# Nanobody replacements at the surface of an ArsR family protein

The target is a bacterial regulatory protein of the ArsR family, from Clostridium.

Target sequence: MVNKRDDKHLNQHLLNNLSELFWVLSDATRIRILYALSEKEMCVCELARLLNNKQSSISHKLRILRNSKLVGFKRNGKRNIYFLNNPYAIEIINKAIEFRRN

Starting nanobody, numbered sequentially along the chain: QVQLQESGGGLVQPGGSLRLSCAASGFNLDIYTMSWVRQAPGEGREWVSDIRAMVDRTFYADSVKGRFTIARDNVKNTLYLLMDSLKSDDTAVYYCARRRQYRRSSDPIYDHWGQGTQVTVSS

Modelled complex:
Amino acid sequence: MVNKRDDKHLNQHLLNNLSELFWVLSDATRIRILYALSEKEMCVCELARLLNNKQSSISHKLRILRNSKLVGFKRNGKRNIYFLNNPYAIEIINKAIEFRRN
Amino acid sequence: QVQLQESGGGLVQPGGSLRLSCAASGFNLDIYTMSWVRQAPGEGREWVSDIRAMVDRTFYADSVKGRFTIARDNVKNTLYLLMDSLKSDDTAVYYCARRRQYRRSSDPIYDHWGQGTQVTVSS
């Protein structure tokens, strides 16, 4: 039998996690990075070139995305190659866009 | 359901111009990388141009740089290929294709294709 206090704790934990996710997704550049990585793994220099942005700005955004587990990276020589950890982030953003346009 | 419908092909003389259109339905065009790909008679498919998801960055095959322009109209949900200074080597069926967003190495690059529109450049 589920304890009411346990049910409240689970609901609050879910709400906190959801809030953190939307906060991470609330930045245009982070959204653009997620779309780029959904198609292909890339290093910072490739992302900066694609998005027409400074590498330092892209690195900062990638740190936030990595800390939230939305992206990962692997070492390839001197470079980190970033990749999308979870495709559901893109599906969520796609649905949000559909909602706003319908 | 996702649909792509090309139009605007035809017969044109060398040096002429055409504008191809690709009407998209069932998805928002600007959130996908979209490509034009062509196939000449008896040959494989050749990538022509990309317009990248969520940004207005465009890329072209060397064979068409300076002559072709890819564009999209997000209001009409339509992709365009503006072709100038056409050559006989540009004769092909032109396809509009949607790039897959989450692609494993064994997956095809594109997840949807139009039926194609014929472009014929001859004197």

Every structure here is computed rather than measured, as is every gain, loss or unchanged result.

## CDR1 and the target's C-terminal helix

The first step makes the replacement N28W in CDR1. The starting binder has no reliable placement on the target, so N28 has no assignable contacts. Computed binding goes up, and the variant becomes the running best. W28 lies against target R101, where its broad ring plausibly offers the arginine more surface than a small amide could.

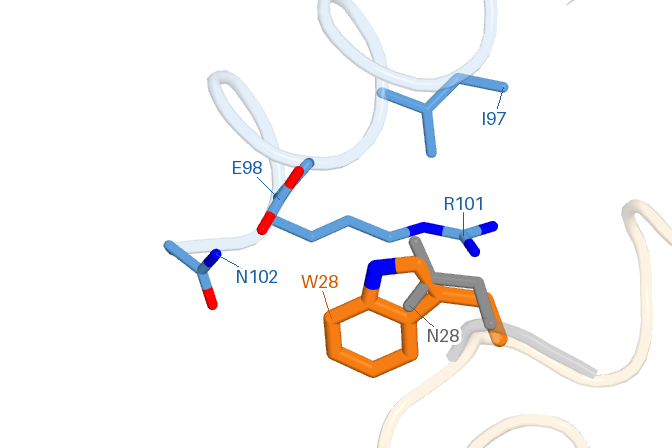
N28W near target I97, E98, R101 and N102, with the old side chain gray, the new one orange and target residues blue. Each close-up shows one of several predicted models, with close polar atoms joined by dashes; the text counts only contacts that most of the models share.

## CDR2 and CDR3 around target S38 and E39

Step 2 combines R52W and A53K in CDR2. R52 forms a salt bridge with target E39 and touches target L50, while A53 only grazes target Y35 and E39. Predicted affinity is about the same, and the running best stands. W52 meets target E39, K40 and L50. K53 takes over the salt bridge, hydrogen-bonds to target S38 and touches target Y35. Losses nearby, including the backbone hydrogen bond from binder M54 to target R32, may offset these additions.

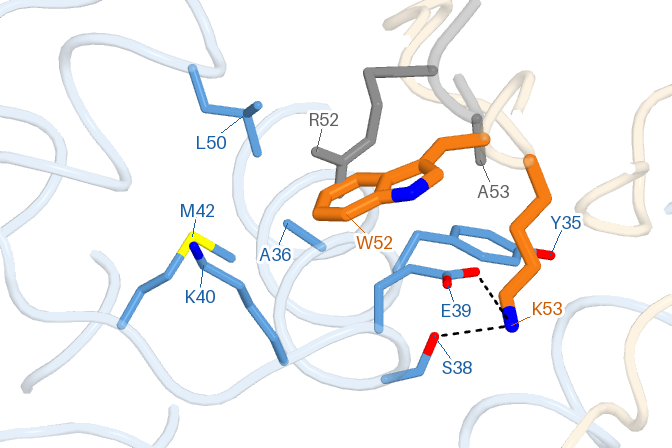
R52W and A53K among target Y35, S38, E39, K40 and L50.

Step 3 pairs R52I, at the same salt bridge, with Y102V in CDR3. Y102 shares a backbone hydrogen bond with target S38 and rests on target L84 and P87. The result is a predicted gain, and both replacements are carried forward. I52 keeps only the contact with target L50, while V102 keeps the backbone bond and target P87. The salt bridge appears dispensable, but the contacts do not explain the gain or show which replacement supplies it.

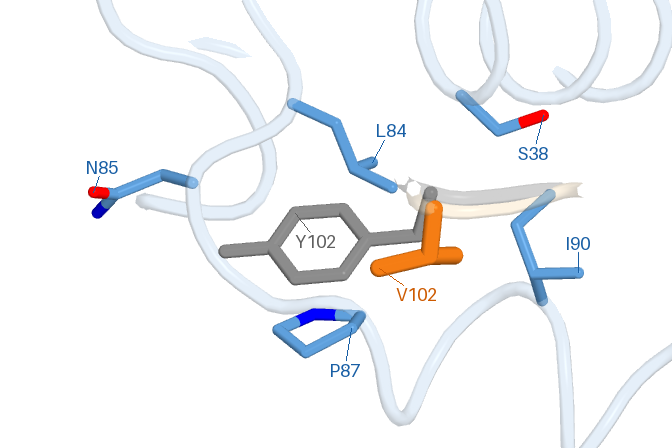
Y102V beside target S38, L84, P87 and I90.

In step 4, Q101R changes a CDR3 glutamine that lies against target Y35. Computed binding goes down sharply. The new arginine meets target S38 and I90 instead, and binder V102 picks up target E39. Losing the tyrosine contact may be costly, as may adding an arginine directly after binder R99 and R100.

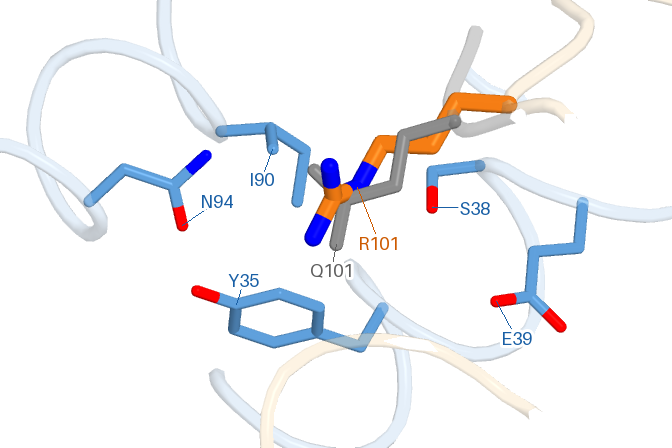
Binder Q101R with target Y35, S38, E39 and I90.

## CDR1 and CDR3 around target Y35

Step 5 introduces D30W and I31L in CDR1. D30 forms a salt bridge with target R101, and binder I31 contacts target Y35 and N94. The calculation strongly disfavors the pair and cannot place the variant reliably. Removal of the charge pair is a plausible cause, although the leucine may contribute.

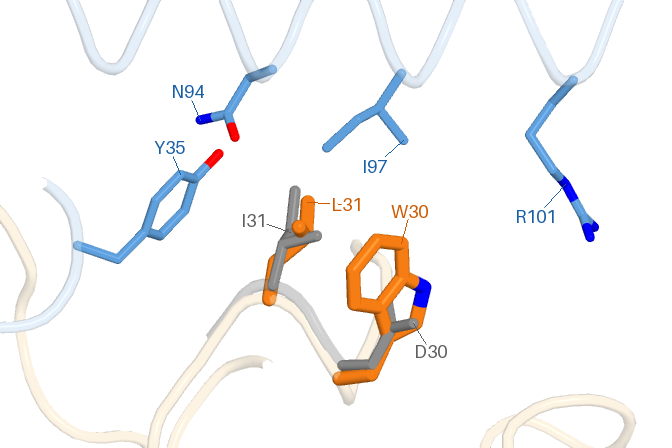
D30W and I31L near target Y35, N94, I97 and R101.

Step 6, R100Y, alters a CDR3 residue that only brushes target E39. Predicted affinity falls steeply, and no dependable binding arrangement emerges. So slight a contact hardly explains the loss; the arginine may support the loop's shape or attract the glutamate at a distance.

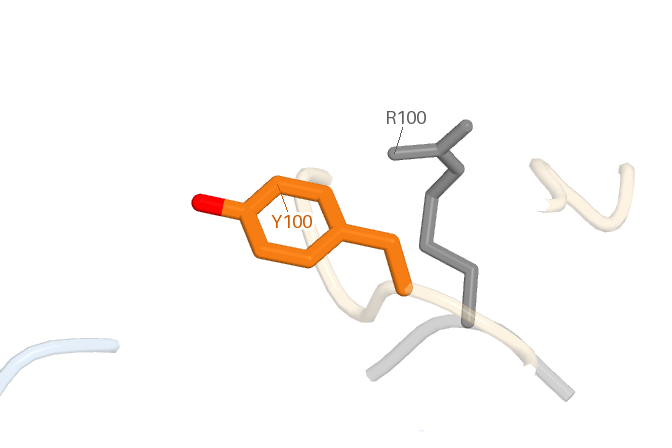
R100Y in the binder, with no target residue close enough to be drawn.

Step 7 makes R99K, Q101R and V102Y in CDR3. R99 contacts target E39, Q101 contacts target Y35, and V102 touches target P87 while bonding to the backbone of target S38. The variant is more likely to bind, by the model, and becomes the running best.

K99 has little contact with target E39, but binder R101 spans target Y35, S38 and I90. Y102 keeps the valine's contacts and adds packing against target S38 and L84. In CDR1, W28 extends to target I97 and E98, while binder I31 eases away from target Y35. Since Q101R alone gives a large predicted loss, its effect seems to depend on its neighbors, and no single replacement can take the credit.

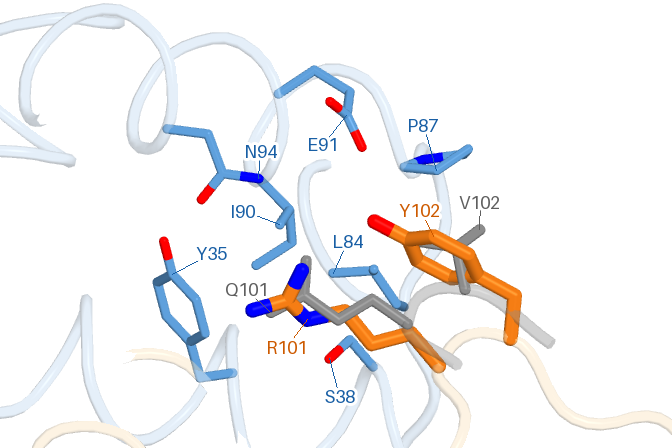
V102Y and Q101R among target Y35, S38, L84, P87 and I90.

## CDR2 and its neighboring loops

Step 8 combines D30S, A53K and Y102R. D30 pairs with target R101, A53 sits lightly by target Y35 and E39, and Y102 covers target S38, L84 and P87. A large predicted loss follows, with no trustworthy placement. The replacements remove a salt-bridging acid and an aromatic ring while adding positive charge, and any of these could be responsible.

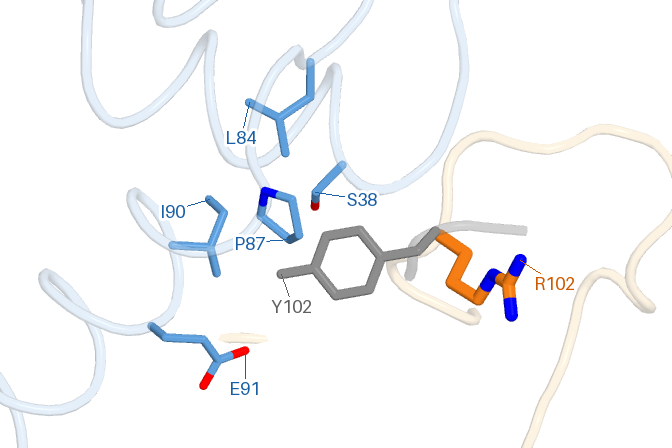
Y102R, laid onto the earlier design's pose, near target S38, L84, P87 and I90.

In step 9, I31M and A53Y change two lightly engaged residues. Binder I31 now skims target Y35, N94, I97 and R101, and A53 skims target Y35 and E39. The variant is much less likely to bind, by the model, and its position is uncertain. A rigid ring may fit poorly in the alanine's place, but its effect cannot be separated from the methionine's.

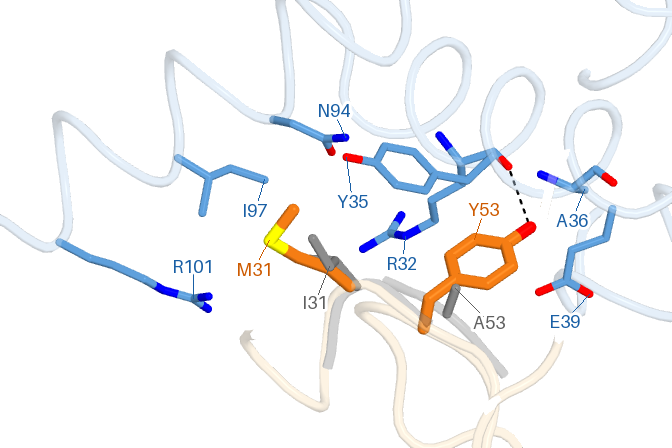
A53Y and I31M with target R32, Y35, E39, N94 and I97.

Step 10 makes F59Q at a CDR2 ring that rests on target L50. Computed binding goes down. Q59 scarcely reaches the leucine, and binder R57 loses both its hydrogen bond to that residue's backbone and its contact with target N52. The phenylalanine probably suits this hydrophobic spot better than a polar amide, and may also help position R57.

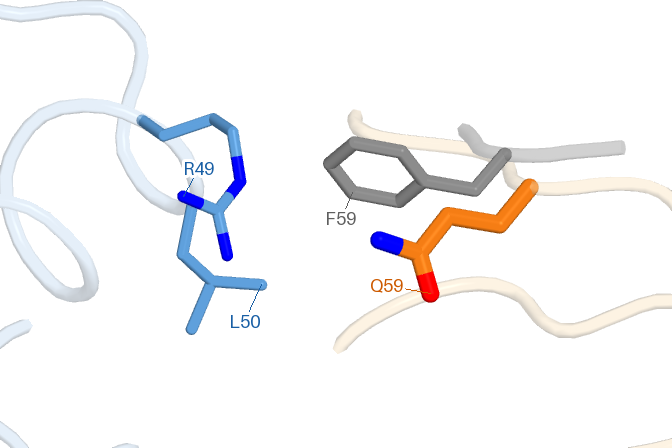
F59Q beside target R49 and L50.

Step 11 joins I31F, at the loosely contacting CDR1 isoleucine, with M54Q. M54 lies on target Y35 and hydrogen-bonds through its backbone to target R32. Predicted affinity falls sharply. F31 gains packing against target N94, I97 and E98, but binder W28 loses the latter two, which suggests that the rings compete for one surface. Q54 still touches target Y35 but lacks the backbone bond, and binder R101 loses its own contact with that tyrosine.

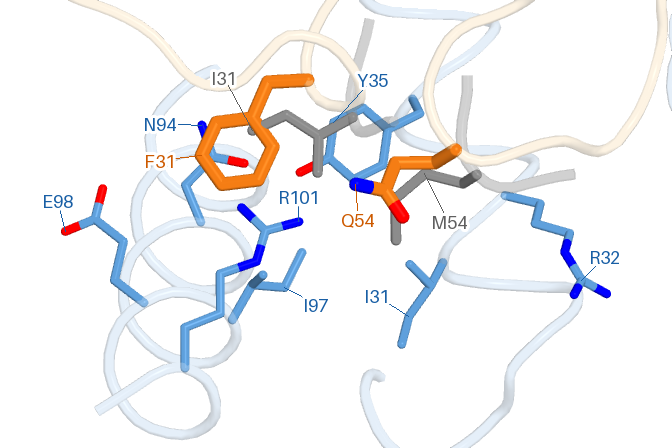
Binder I31F and M54Q near target R32, Y35, N94, I97 and E98.

## The target's helical face and the L84–P87 patch

Step 12 makes I31L, Y102T and R103K. Binder I31 lightly touches target Y35 and the C-terminal helix, Y102 covers target S38, L84 and P87, and R103 grazes target S38 and E39. The set is strongly disfavored by the calculation. L31 meets target I97, and K103 remains marginal. T102 preserves the backbone bond but lies against only target P87, so reduced coverage of this patch may account for part of the loss.

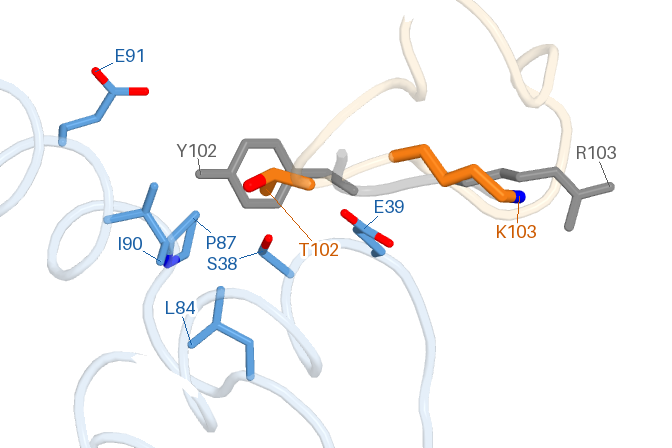
Y102T and R103K with target S38, E39, L84 and P87.

Step 13 combines I31L, I52L and R100Y. I52 rests on target L50, whereas binder I31 has only its glancing helix contacts and R100 just reaches target E39. Computed binding goes far down, and the model finds no convincing complex. R100Y does the same alone in step 6 and may be sufficient here, so little can be inferred about either leucine.

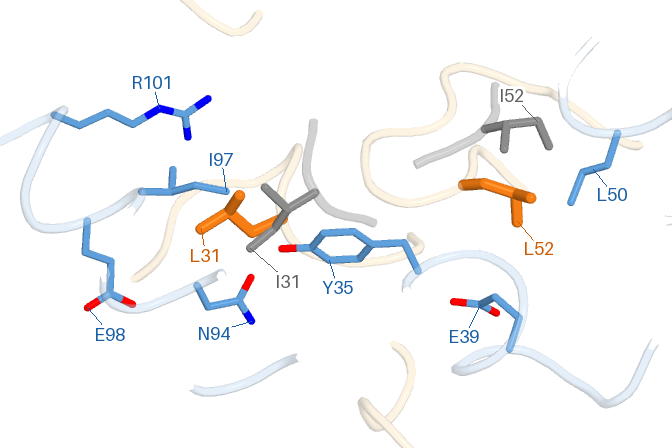
I31L and I52L near target Y35, E39, L50, N94 and I97.

In step 14, A53P replaces the alanine at the fringe of target Y35 and E39. The predicted loss is large. P53 makes the same faint contacts, but binder W28 loses target I97 and E98 as binder I31 settles onto target Y35. Proline restricts the backbone and removes its amide hydrogen, which may change how the loops sit on the target.

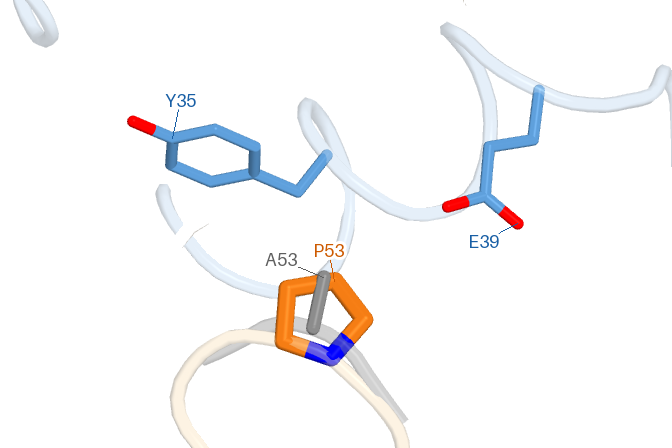
A53P beside target Y35 and E39.

Step 15 introduces V55Q and Y102Q. V55 contacts target R32 and L51, and Y102 lies across target S38, L84 and P87. Predicted affinity falls. Q55 retains both partners, while Q102 keeps the backbone bond and target P87 but gives up the remaining packing. That loss, or a polar group beside target L51, could explain the result.

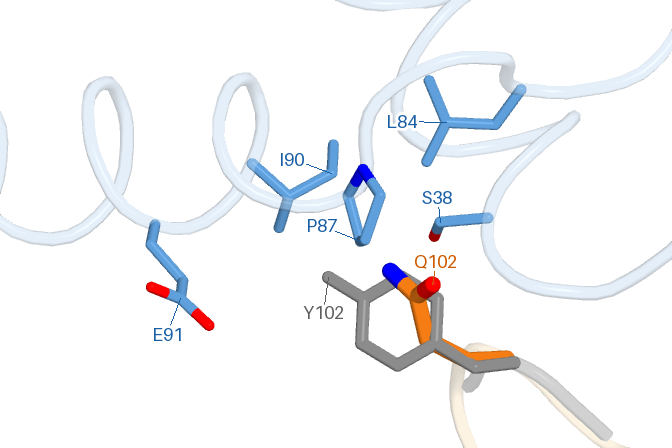
Y102Q with target S38, L84, P87 and I90.

## Target L50 and the surrounding contacts

Step 16 makes F59I, R100H and R101W. F59 rests on target L50, R100 brushes target E39, and binder R101 contacts target Y35, S38 and I90. By the model, this variant is far less likely to bind, and its contacts cannot be assigned with confidence. Reduced positive charge near target E39 is one possible cause, alongside the changes in side-chain shape.

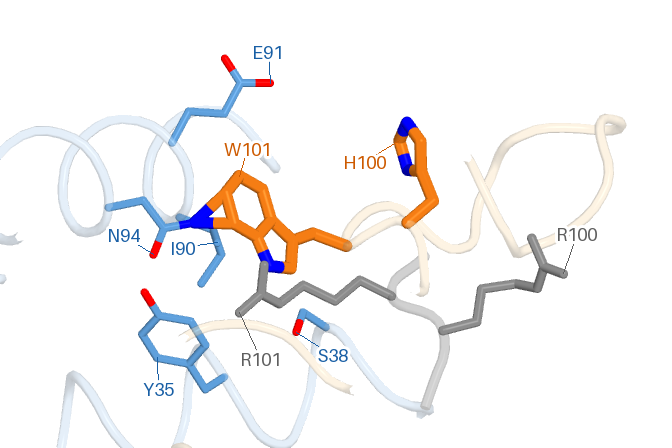
Binder R101W and R100H near target Y35, S38, I90, E91 and N94.

Step 17 combines I31F, T33R and I52N. Binder I31 skims the target's helices, T33 hydrogen-bonds to target E39, and I52 contacts target L50. Computed binding goes down steeply, leaving no reliable placement. Although arginine complements glutamate in charge, it may be too long for the threonine's position, and asparagine offers the leucine little hydrophobic surface. None of the three effects is isolated.

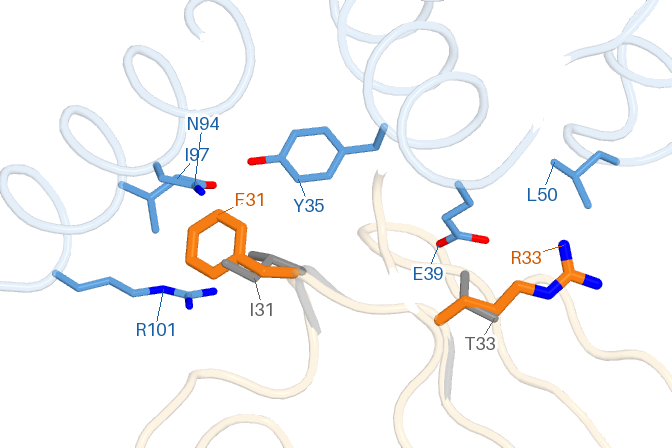
I31F and T33R, laid onto the earlier design's pose, with target Y35, E39, L50, N94 and I97.

Step 18 makes W28N, I52Y and Y102F. W28 covers target I97, E98 and R101, I52 touches target L50, and Y102 occupies the patch at target S38, L84 and P87. The calculation disfavors the combination. Y52 and F102 keep their predecessors' contacts, and F102 adds target I90. N28 hydrogen-bonds to target R101 and lies against it but reaches neither of the other two residues, and binder R101 loses target Y35. The smaller surface at position 28 is a likely contributor, consistent with step 1.

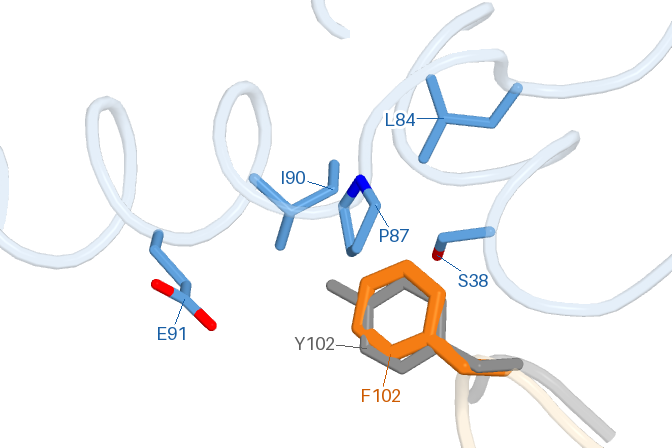
Y102F beside target S38, L84, P87 and I90.

In step 19, R57L replaces a CDR2 arginine that hydrogen-bonds to the backbone of target R49 and L50 and lies against target L51 and N52. The outcome is a large predicted loss, without a credible binding arrangement. A leucine side chain cannot donate hydrogen bonds to backbone carbonyls, so the replacement probably removes an anchor at the end of this target helix.

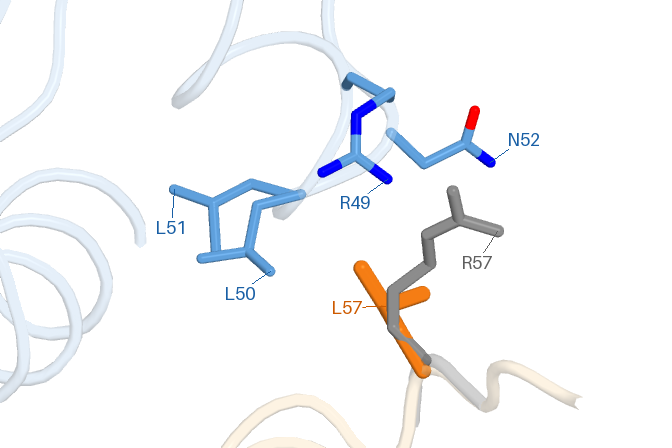
R57L, laid onto the earlier design's pose, with target R49, L50, L51 and N52.

## The interface as a whole

The overall best design comes from step 7 and carries N28W, R52I, R99K and Q101R, with position 102 restored to tyrosine. Its computed binding is far above that of the start, and its predicted interface is moderately confident.

Final sequence: QVQLQESGGGLVQPGGSLRLSCAASGFWLDIYTMSWVRQAPGEGREWVSDIIAMVDRTFYADSVKGRFTIARDNVKNTLYLLMDSLKSDDTAVYYCARKRRYRRSSDPIYDHWGQGTQVTVSS

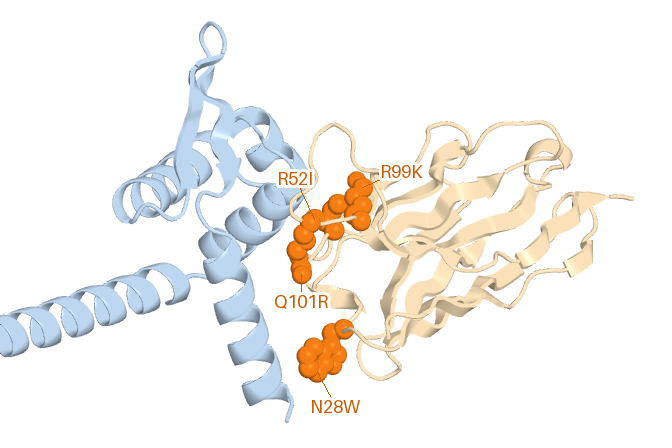
The whole final complex, with the target pale blue, the binder pale orange and side chains that differ from the start as orange spheres.

The predictions favor a broad aromatic side chain at binder position 28 against target I97, E98 and R101, a hydrophobic ring at 59 on target L50, and an arginine at 57 bonding to the nearby target backbone. Single replacements support each of these. They also favor keeping A53 over proline and R100 over tyrosine, even though both binder residues make little contact.

Other preferences rest on combined replacements. In CDR1, these are an acid at 30 for target R101 and a small hydrogen-bonding residue at 33 for target E39. In CDR2, they are hydrophobic side chains at 52, 54 and 55 for target L50, Y35 and L51, respectively. In CDR3, arginine at 101 is favored in the company of K99 and Y102, whose ring covers target L84 and P87 while its backbone bonds to target S38.

The predictions argue against exchanging these rings for polar side chains or removing the hydrogen-bonding anchors. Every combination that replaces binder I31 is also strongly disfavored, although that position is never changed alone. A new contact appears to be worth little when it comes at the cost of others across the interface.